Client: The target is a bacterial macro domain-containing protein, with this sequence: MAAVSPLGMKLKPVEKKINQTVLRLAQGDLTAMAVDAFVFYAREDLVIGSGFGTAIQMRAGVAVKNELARIGALPLGEAVITGAGLMTPKHIIHANGPKFQESDLEKKLTRTVAAALKVANDNNLVTLAFPPMGAGFYGIPLDLCARVMTDTIKTFVQGGTSLREITICVMDGREFGPFQKLIESI

The starting minibinder is: MNEKDLQIFINDAEDTKEEGQIKYYKELSKYVIEFAKLINSGKASEEEIKKVYDKIMSIYIFKMR

Modelled complex:
């Protein structure tokens, strides 16, 4: 899916084939993507939260909240999969990642991204979408987020996977540039 | 797009916020109030209600992650 610049001009697709998987960069609504799953940056207590989490609750319905209550808790660096209720994506992968205050931030974030990929692969998913993991209100610097995500995805798919399309879905043009540079350099 | 949605918007506004989210609530509250007025009037078209609903959802989805 091609991104549109702030001036409304259509941009060339940003994508790179790695092994048998295409890594794409898109700008848009993560919760509306036609993918097997999208990743949600989750808390240990699996409370979806407010703001973006409220939008997920409204679009998915109560079923996701009930599934998360049965799971109970999710340690840092781990991921779990749920349904997505009535949303267009089929599943949500909840991945517990660090906040900016934590030590070993890069290593912890790498573990989190890898855990989401492993859950997707273990469930034989074909298409997966990521937000910029932790770069929102959890405070992960965007450049670190982009480097960790692109490096971790590259390493993972080079080892073979059921995943054929992985999309990094940014929400605005400020986020687009750092991911574009790294994906194009693969 | 109904009273249940309004209650969810109100509950979101009342919940404890992460620091990075607080700045959006002045704008968000404006639209939640507008949504409430449209729902309670009994006179608003579905299209009018949807415009305000979509504005609230856009803030959640694109600004408050």
């Amino acid at each position: 899916m091609a991104a549109v610049s702030p001036l409304g001009m259509k941009l060339k697709p940003v994508e790179k084939k790695i092994n048998q998987t295409v890594l794409r960069l898109a700008q848009g609504d993560l919760t509306a993507m036609a993918v097997d799953a999208f990743v949600f940056y989750a808390r240990e207590d699996l409370v979806i939260g407010s703001g973006f989490g409220t939008a997920i609750q409204m679009r998915a319905g109560v079923a996701v909240k009930n599934e998360l209550a049965r799971i109970g808790a999710l340690p840092l660096g781990e991921a779990v999969i749920t349904g997505a209720g009535l949303m267009t994506p089929k599943h949500i992968i909840h991945a517990n990642g660090p906040k900016f205050q934590e030590s070993d931030l890069e290593k912890k974030l790498t573990r989190t991204v890898a855990a989401a990929l492993k859950v997707a692969n273990d469930n034989n998913l074909v298409t997966l979408a990521f937000p910029p993991m932790g770069a929102g209100f959890y405070g992960i610097p965007l450049d670190l987020c982009a480097r960790v995500m692109t490096d971790t995805i590259k390493t993972f798919v080079q080892g073979g996977t059921s995943l054929r399309e992985i999309t990094i879905c940014v929400m605005d043009g400020r986020e687009f540039g750092p991911f574009q540079k790294l994906i194009e350099s693969i | 797009m109904n009273e249940k949605d309004l209650q969810i918007f109100i509950n979101d506004a009342e919940d404890t916020k992460e620091e990075g989210q607080i700045k959006y609530y002045k704008e968000l509250s404006k639209y939640v109030i507008e949504f409430a007025k449209l729902i309670n009037s009994g006179k608003a078209s579905e299209e009018e209600i949807k415009k305000v609903y979509d504005k609230i959802m856009s803030i959640y989805i694109f600004k408050m992650r």

Consultant: All structures and effects on binding discussed here are computed predictions, not measurements.

Client: The first round is F9→V + I61→N. Binder F9 rests against target M58, and binder I61 against target D29 and A55. What happens?

Consultant: The pair ranks far worse, with no reliable bound arrangement. Both mutations remove hydrophobic surface, but this round cannot divide the blame.

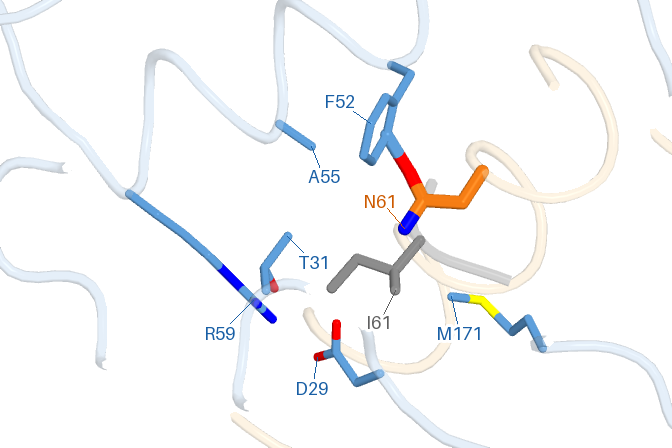
I61→N near target D29, F52 and A55, with the old side chain gray, the new one orange and target residues blue. In every panel, a dashed line is a polar contact in that particular model; the description keeps to bonds found in a majority of the models.

Client: And F9→V alone, at that first-helix contact with target M58?

Consultant: It is predicted to impair binding severely, leaving the binder's placement uncertain. Valine is probably too short to cover the methionine as the aromatic ring does.

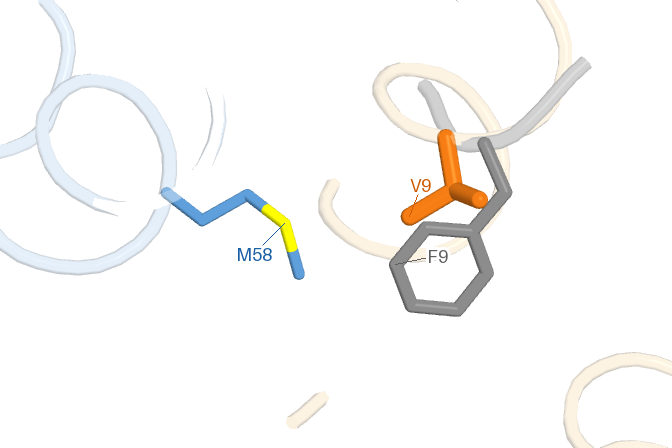
F9→V beside target M58.

Client: Binder E18, also in the first helix, lies against target F137. What about E18→W?

Consultant: That ranks much worse, and no trustworthy complex emerges. Tryptophan could in principle stack with phenylalanine, but it may not fit here.

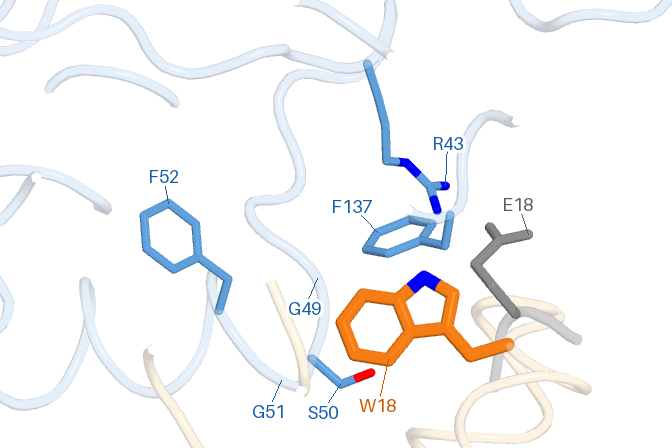
E18→W overlaid on the earlier design's pose, near target R43, S50 and F137.

Client: Next is M57→F + F62→L, in the binder's third helix. M57 touches target A55, M58 and R59, while F62 touches target D29 and M171.

Consultant: Together they are predicted to destabilize the complex greatly, and the docking becomes uncertain. Both positions stay hydrophobic, so shape may matter, though neither mutation is isolated.

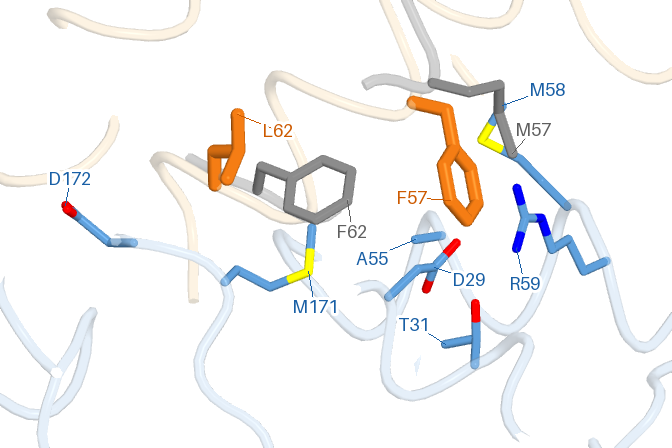
M57→F + F62→L near target D29, A55, M58, R59 and M171.

Client: How about Y60→T + M64→L? Binder Y60 covers target G51, T54 and A55. Binder M64 touches target G51 and shares a backbone hydrogen bond with target F52.

Consultant: This ranks far below the baseline, without a dependable pose. Threonine covers less surface and leucine branches where methionine is slender; either could be responsible.

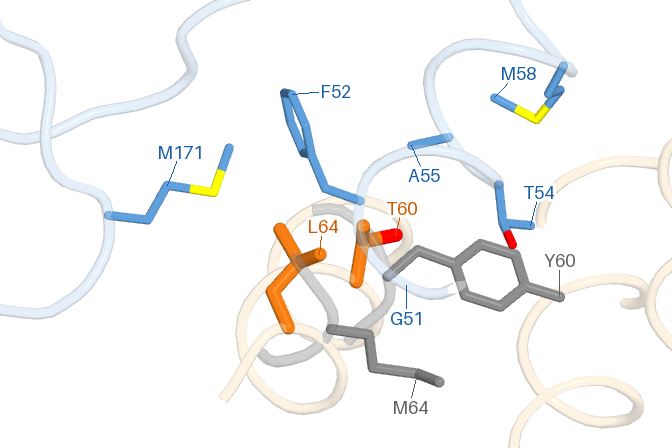
Y60→T + M64→L near target G51, F52, T54 and A55.

Client: Back at the binder's contact with target F137, what does E18→A do?

Consultant: It is predicted to impair binding heavily, with no credible placement. Since large and small replacements both fare badly, the glutamate's charge or shape may matter in this design, but the contacts don't settle it.

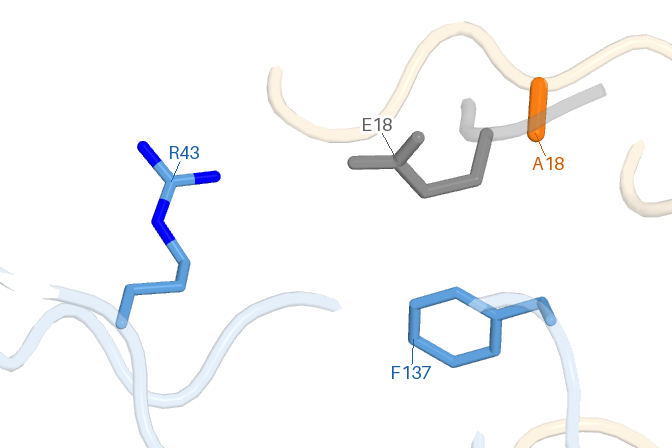
E18→A overlaid on the earlier design's pose, near target R43 and F137.

Client: Now R65→W. The binder's terminal arginine touches target P132, G136 and M171, with a backbone hydrogen bond to F137 and a salt bridge to E175.

Consultant: The variant ranks far worse and has no well-defined pose. A rigid ring probably cannot replace arginine's flexible reach and charged, hydrogen-bonding tip.

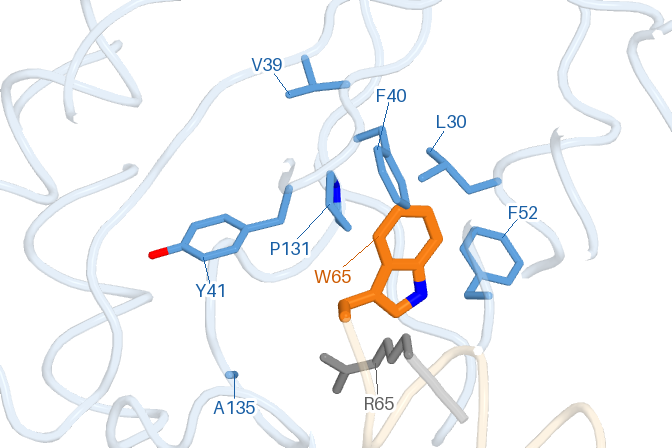
R65→W near target Y41, F52 and P131.

Client: What if Y60→R replaces the binder's ring over target G51, T54 and A55?

Consultant: A large destabilization is predicted, and the binding mode is unresolved. This patch of small, uncharged residues likely offers little to offset burying a charge.

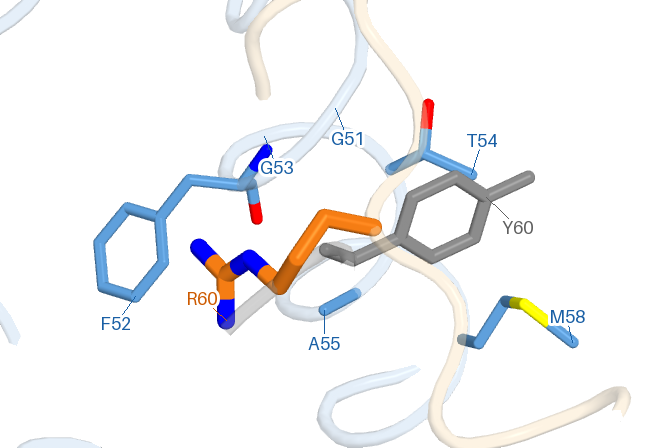
Y60→R overlaid on the earlier design's pose, near target G51, T54 and A55.

Client: Then Q21→G, in a binder loop. The glutamine hydrogen-bonds to target S50, including its backbone, and leans on target F137.

Consultant: This is predicted to improve binding and becomes the baseline. Glycine makes no steady contact, but binder E19 now hydrogen-bonds to target S50. Binder E18 leaves target F137, and binder R65 loses its bonds to target F137 and E175. Glycine may let the loop settle differently, though the contacts alone don't explain the gain.

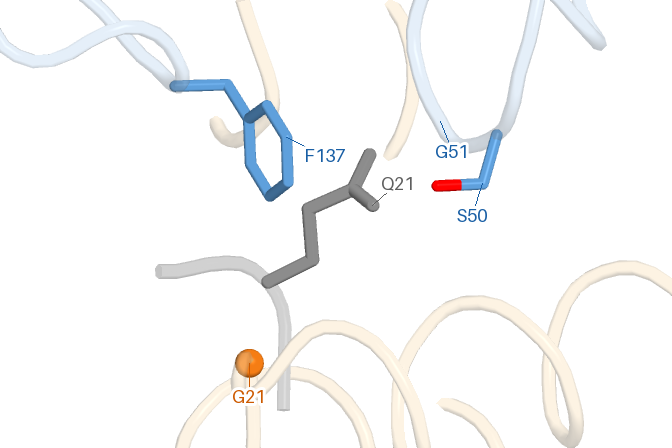
Q21→G near target S50, G51 and F137.

Client: On that baseline, how does Y60→L fare, where the tyrosine covers target G51, T54 and A55?

Consultant: It ranks much worse. Leucine keeps target G51 and T54 and makes a backbone hydrogen bond to F52, but loses A55. Binder R65 regains target E175 while leaving F52, and binder I61 leaves target D29. The smaller side chain may unsettle this end of the binder.

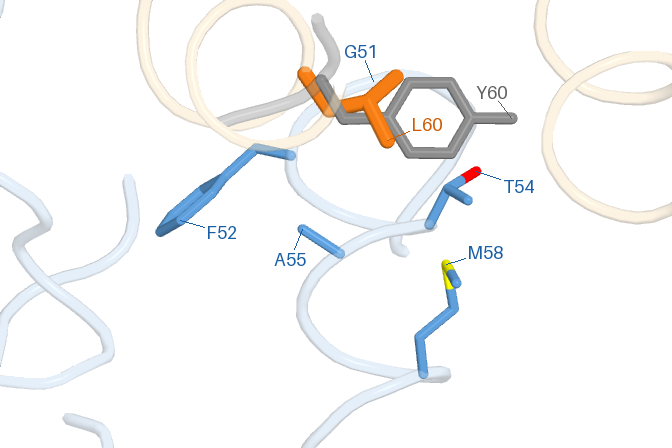
Y60→L near target G51, F52, T54 and A55.

Client: Binder I8, in the first helix, sits against target M58. What about I8→A?

Consultant: Binding is predicted to be strongly impaired, and no reliable pose remains. As with binder F9, shortening the side chain probably exposes the methionine.

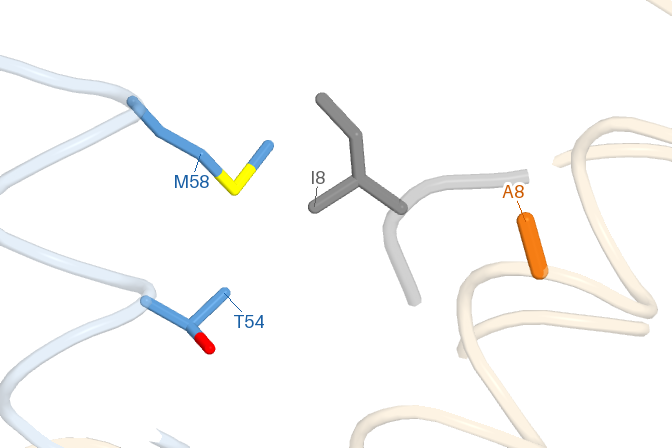
I8→A overlaid on the earlier design's pose, near target T54 and M58.

Client: And S45→T + Y60→L? Binder S45 is a loop residue with no lasting target contact, while Y60 lies over target G51, T54 and A55.

Consultant: The combination ranks far worse, with uncertain docking. Y60→L already fares badly on this baseline, so this says little about the threonine.

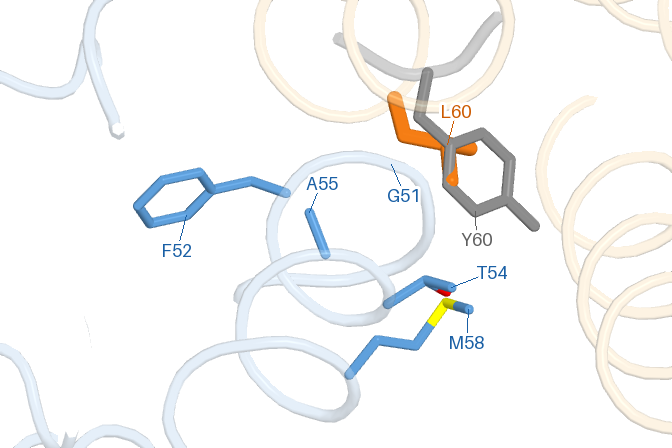
Y60→L near target G51, T54 and A55.

Client: Next is T16→I, where the threonine in the binder's first helix only grazes target S50.

Consultant: It is predicted to stabilize the complex and is carried forward. Isoleucine packs against target S50. Meanwhile binder E19 gains a salt bridge to target R43, binder Y24 meets target F137, and binder F62 meets target V4. The larger nonpolar side chain plausibly fills a gap and helps seat its neighbours.

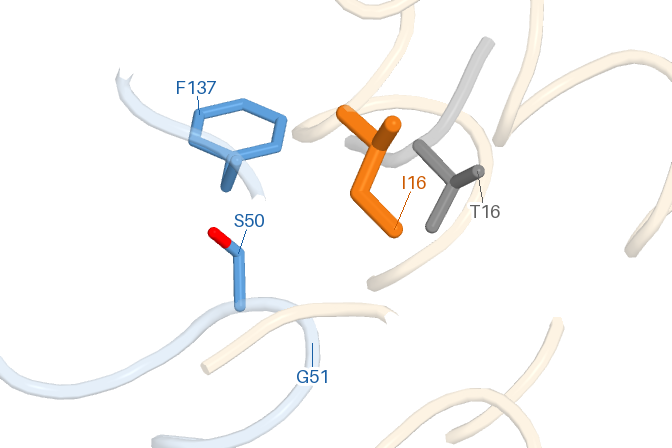
T16→I near target S50, G51 and F137.

Client: With I16 present, what does Y60→L do at target G51, T54 and A55?

Consultant: It ranks worse, though the penalty is smaller than before, so the baseline keeps tyrosine. Binder L60 and M64 both make backbone hydrogen bonds to target F52. Leucine again touches target G51 and T54 but misses A55, which may be the cost.

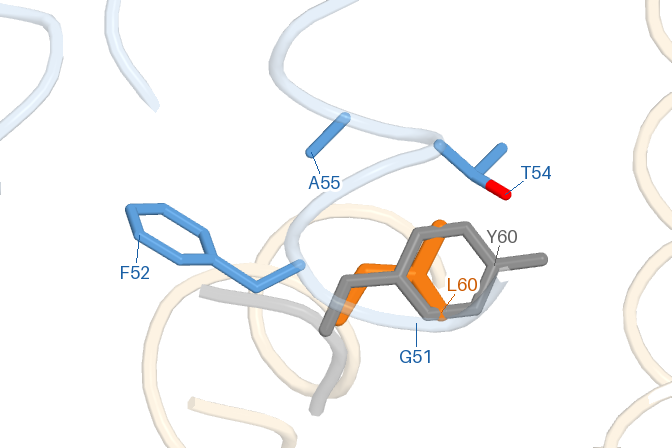
Y60→L near target G51, F52, T54 and A55.

Client: What about G21→K + Y60→L? Binder G21 only brushes target F137, and Y60 still covers target G51, T54 and A55.

Consultant: The pair is predicted to improve binding and becomes the baseline. Binder K21 and I16 now lie against target F137, and binder Y24 hydrogen-bonds to its backbone. Leucine touches target G51 and A55, and both it and binder M64 bond to the target's F52 backbone. Binder E19 loses target R43 and F137, and binder R65 loses a backbone bond to target G136.

Since Y60→L alone ranks worse, lysine appears to tip the balance, perhaps by laying its long hydrocarbon stem on the ring and letting leucine reach target A55. Without a lysine-only variant, we cannot say whether leucine helps.

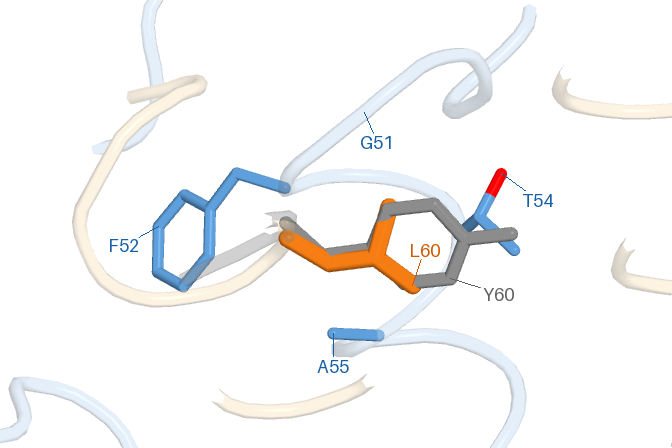
Y60→L near target G51, F52 and A55.

Client: Now R65→L. In this baseline, the binder's arginine hydrogen-bonds to the backbones of target G28, C169 and V170, and packs against F52, P131 and C169.

Consultant: Leucine ranks far worse, leaving no convincing pose. Like tryptophan, it lacks arginine's charged tip, which seems suited to this polar backbone pocket.

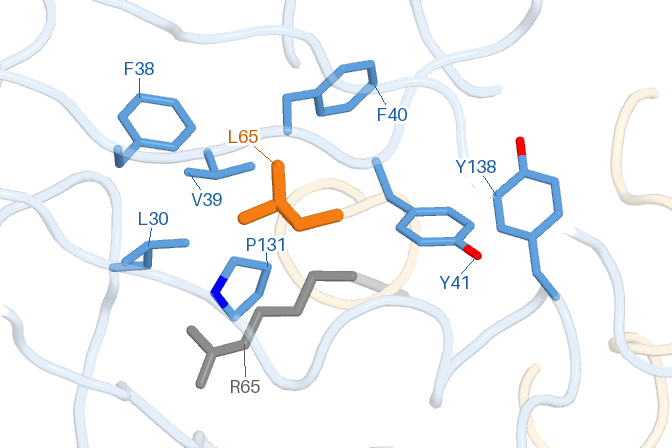
R65→L near target L30, Y41 and P131.

Client: And D12→N + M64→D? Binder D12 touches target S50 and T54, hydrogen-bonding to T54 and the G51 backbone. Binder M64 touches target G51 and F137 and bonds to the F52 backbone.

Consultant: They are predicted to destabilize the complex severely, with no dependable placement. Asparagine may weaken the hydrogen bonds, and aspartate puts charge on a nonpolar surface, but the effects cannot be separated.

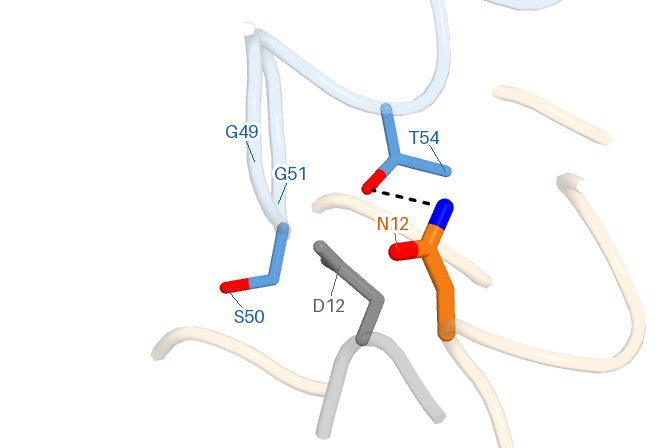
D12→N near target S50, G51 and T54.

Client: Which design is best overall?

Consultant: The one with T16→I + Q21→K + Y60→L relative to the start. It ranks far better than the starting design, and its predicted interface is confident: MNEKDLQIFINDAEDIKEEGKIKYYKELSKYVIEFAKLINSGKASEEEIKKVYDKIMSILIFKMR

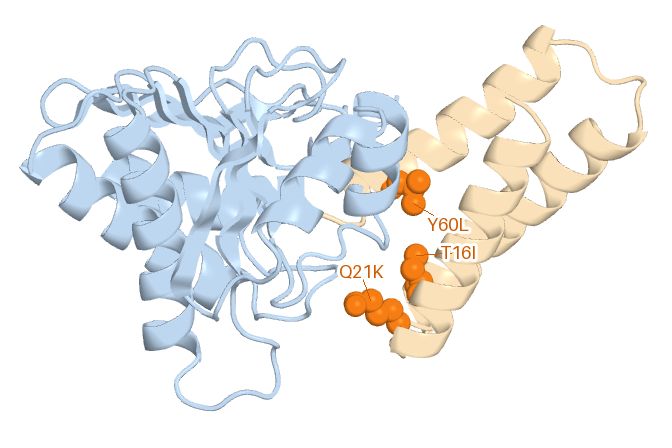
The final complex, with the target pale blue, the binder pale orange and the changed side chains as orange spheres.

Client: So what does this target want from a binder?

Consultant: The predictions favor large hydrophobic side chains around target M58, especially binder I8 and F9, supported by Y53 and M57. They favor nonpolar packing at target S50 and F137, from binder I16 and the stem of K21, with Y24 bonding to the nearby backbone. Binder R65 is best kept as arginine, reaching the backbones of target G28, C169 and V170.

Over target G51 and A55, binder position 60 suits tyrosine, or leucine when K21 accompanies it. Binder D12's hydrogen bonds and the hydrophobic I61, F62 and M64 look worth keeping, though those positions change only in paired mutations.

The predictions argue against shrinking binder I8 or F9, putting charge at 60, or placing a hydrophobic residue at 65, and they urge caution with E18. They also favor judging each mutation in context, since one that ranks worse alone can belong to a better pair.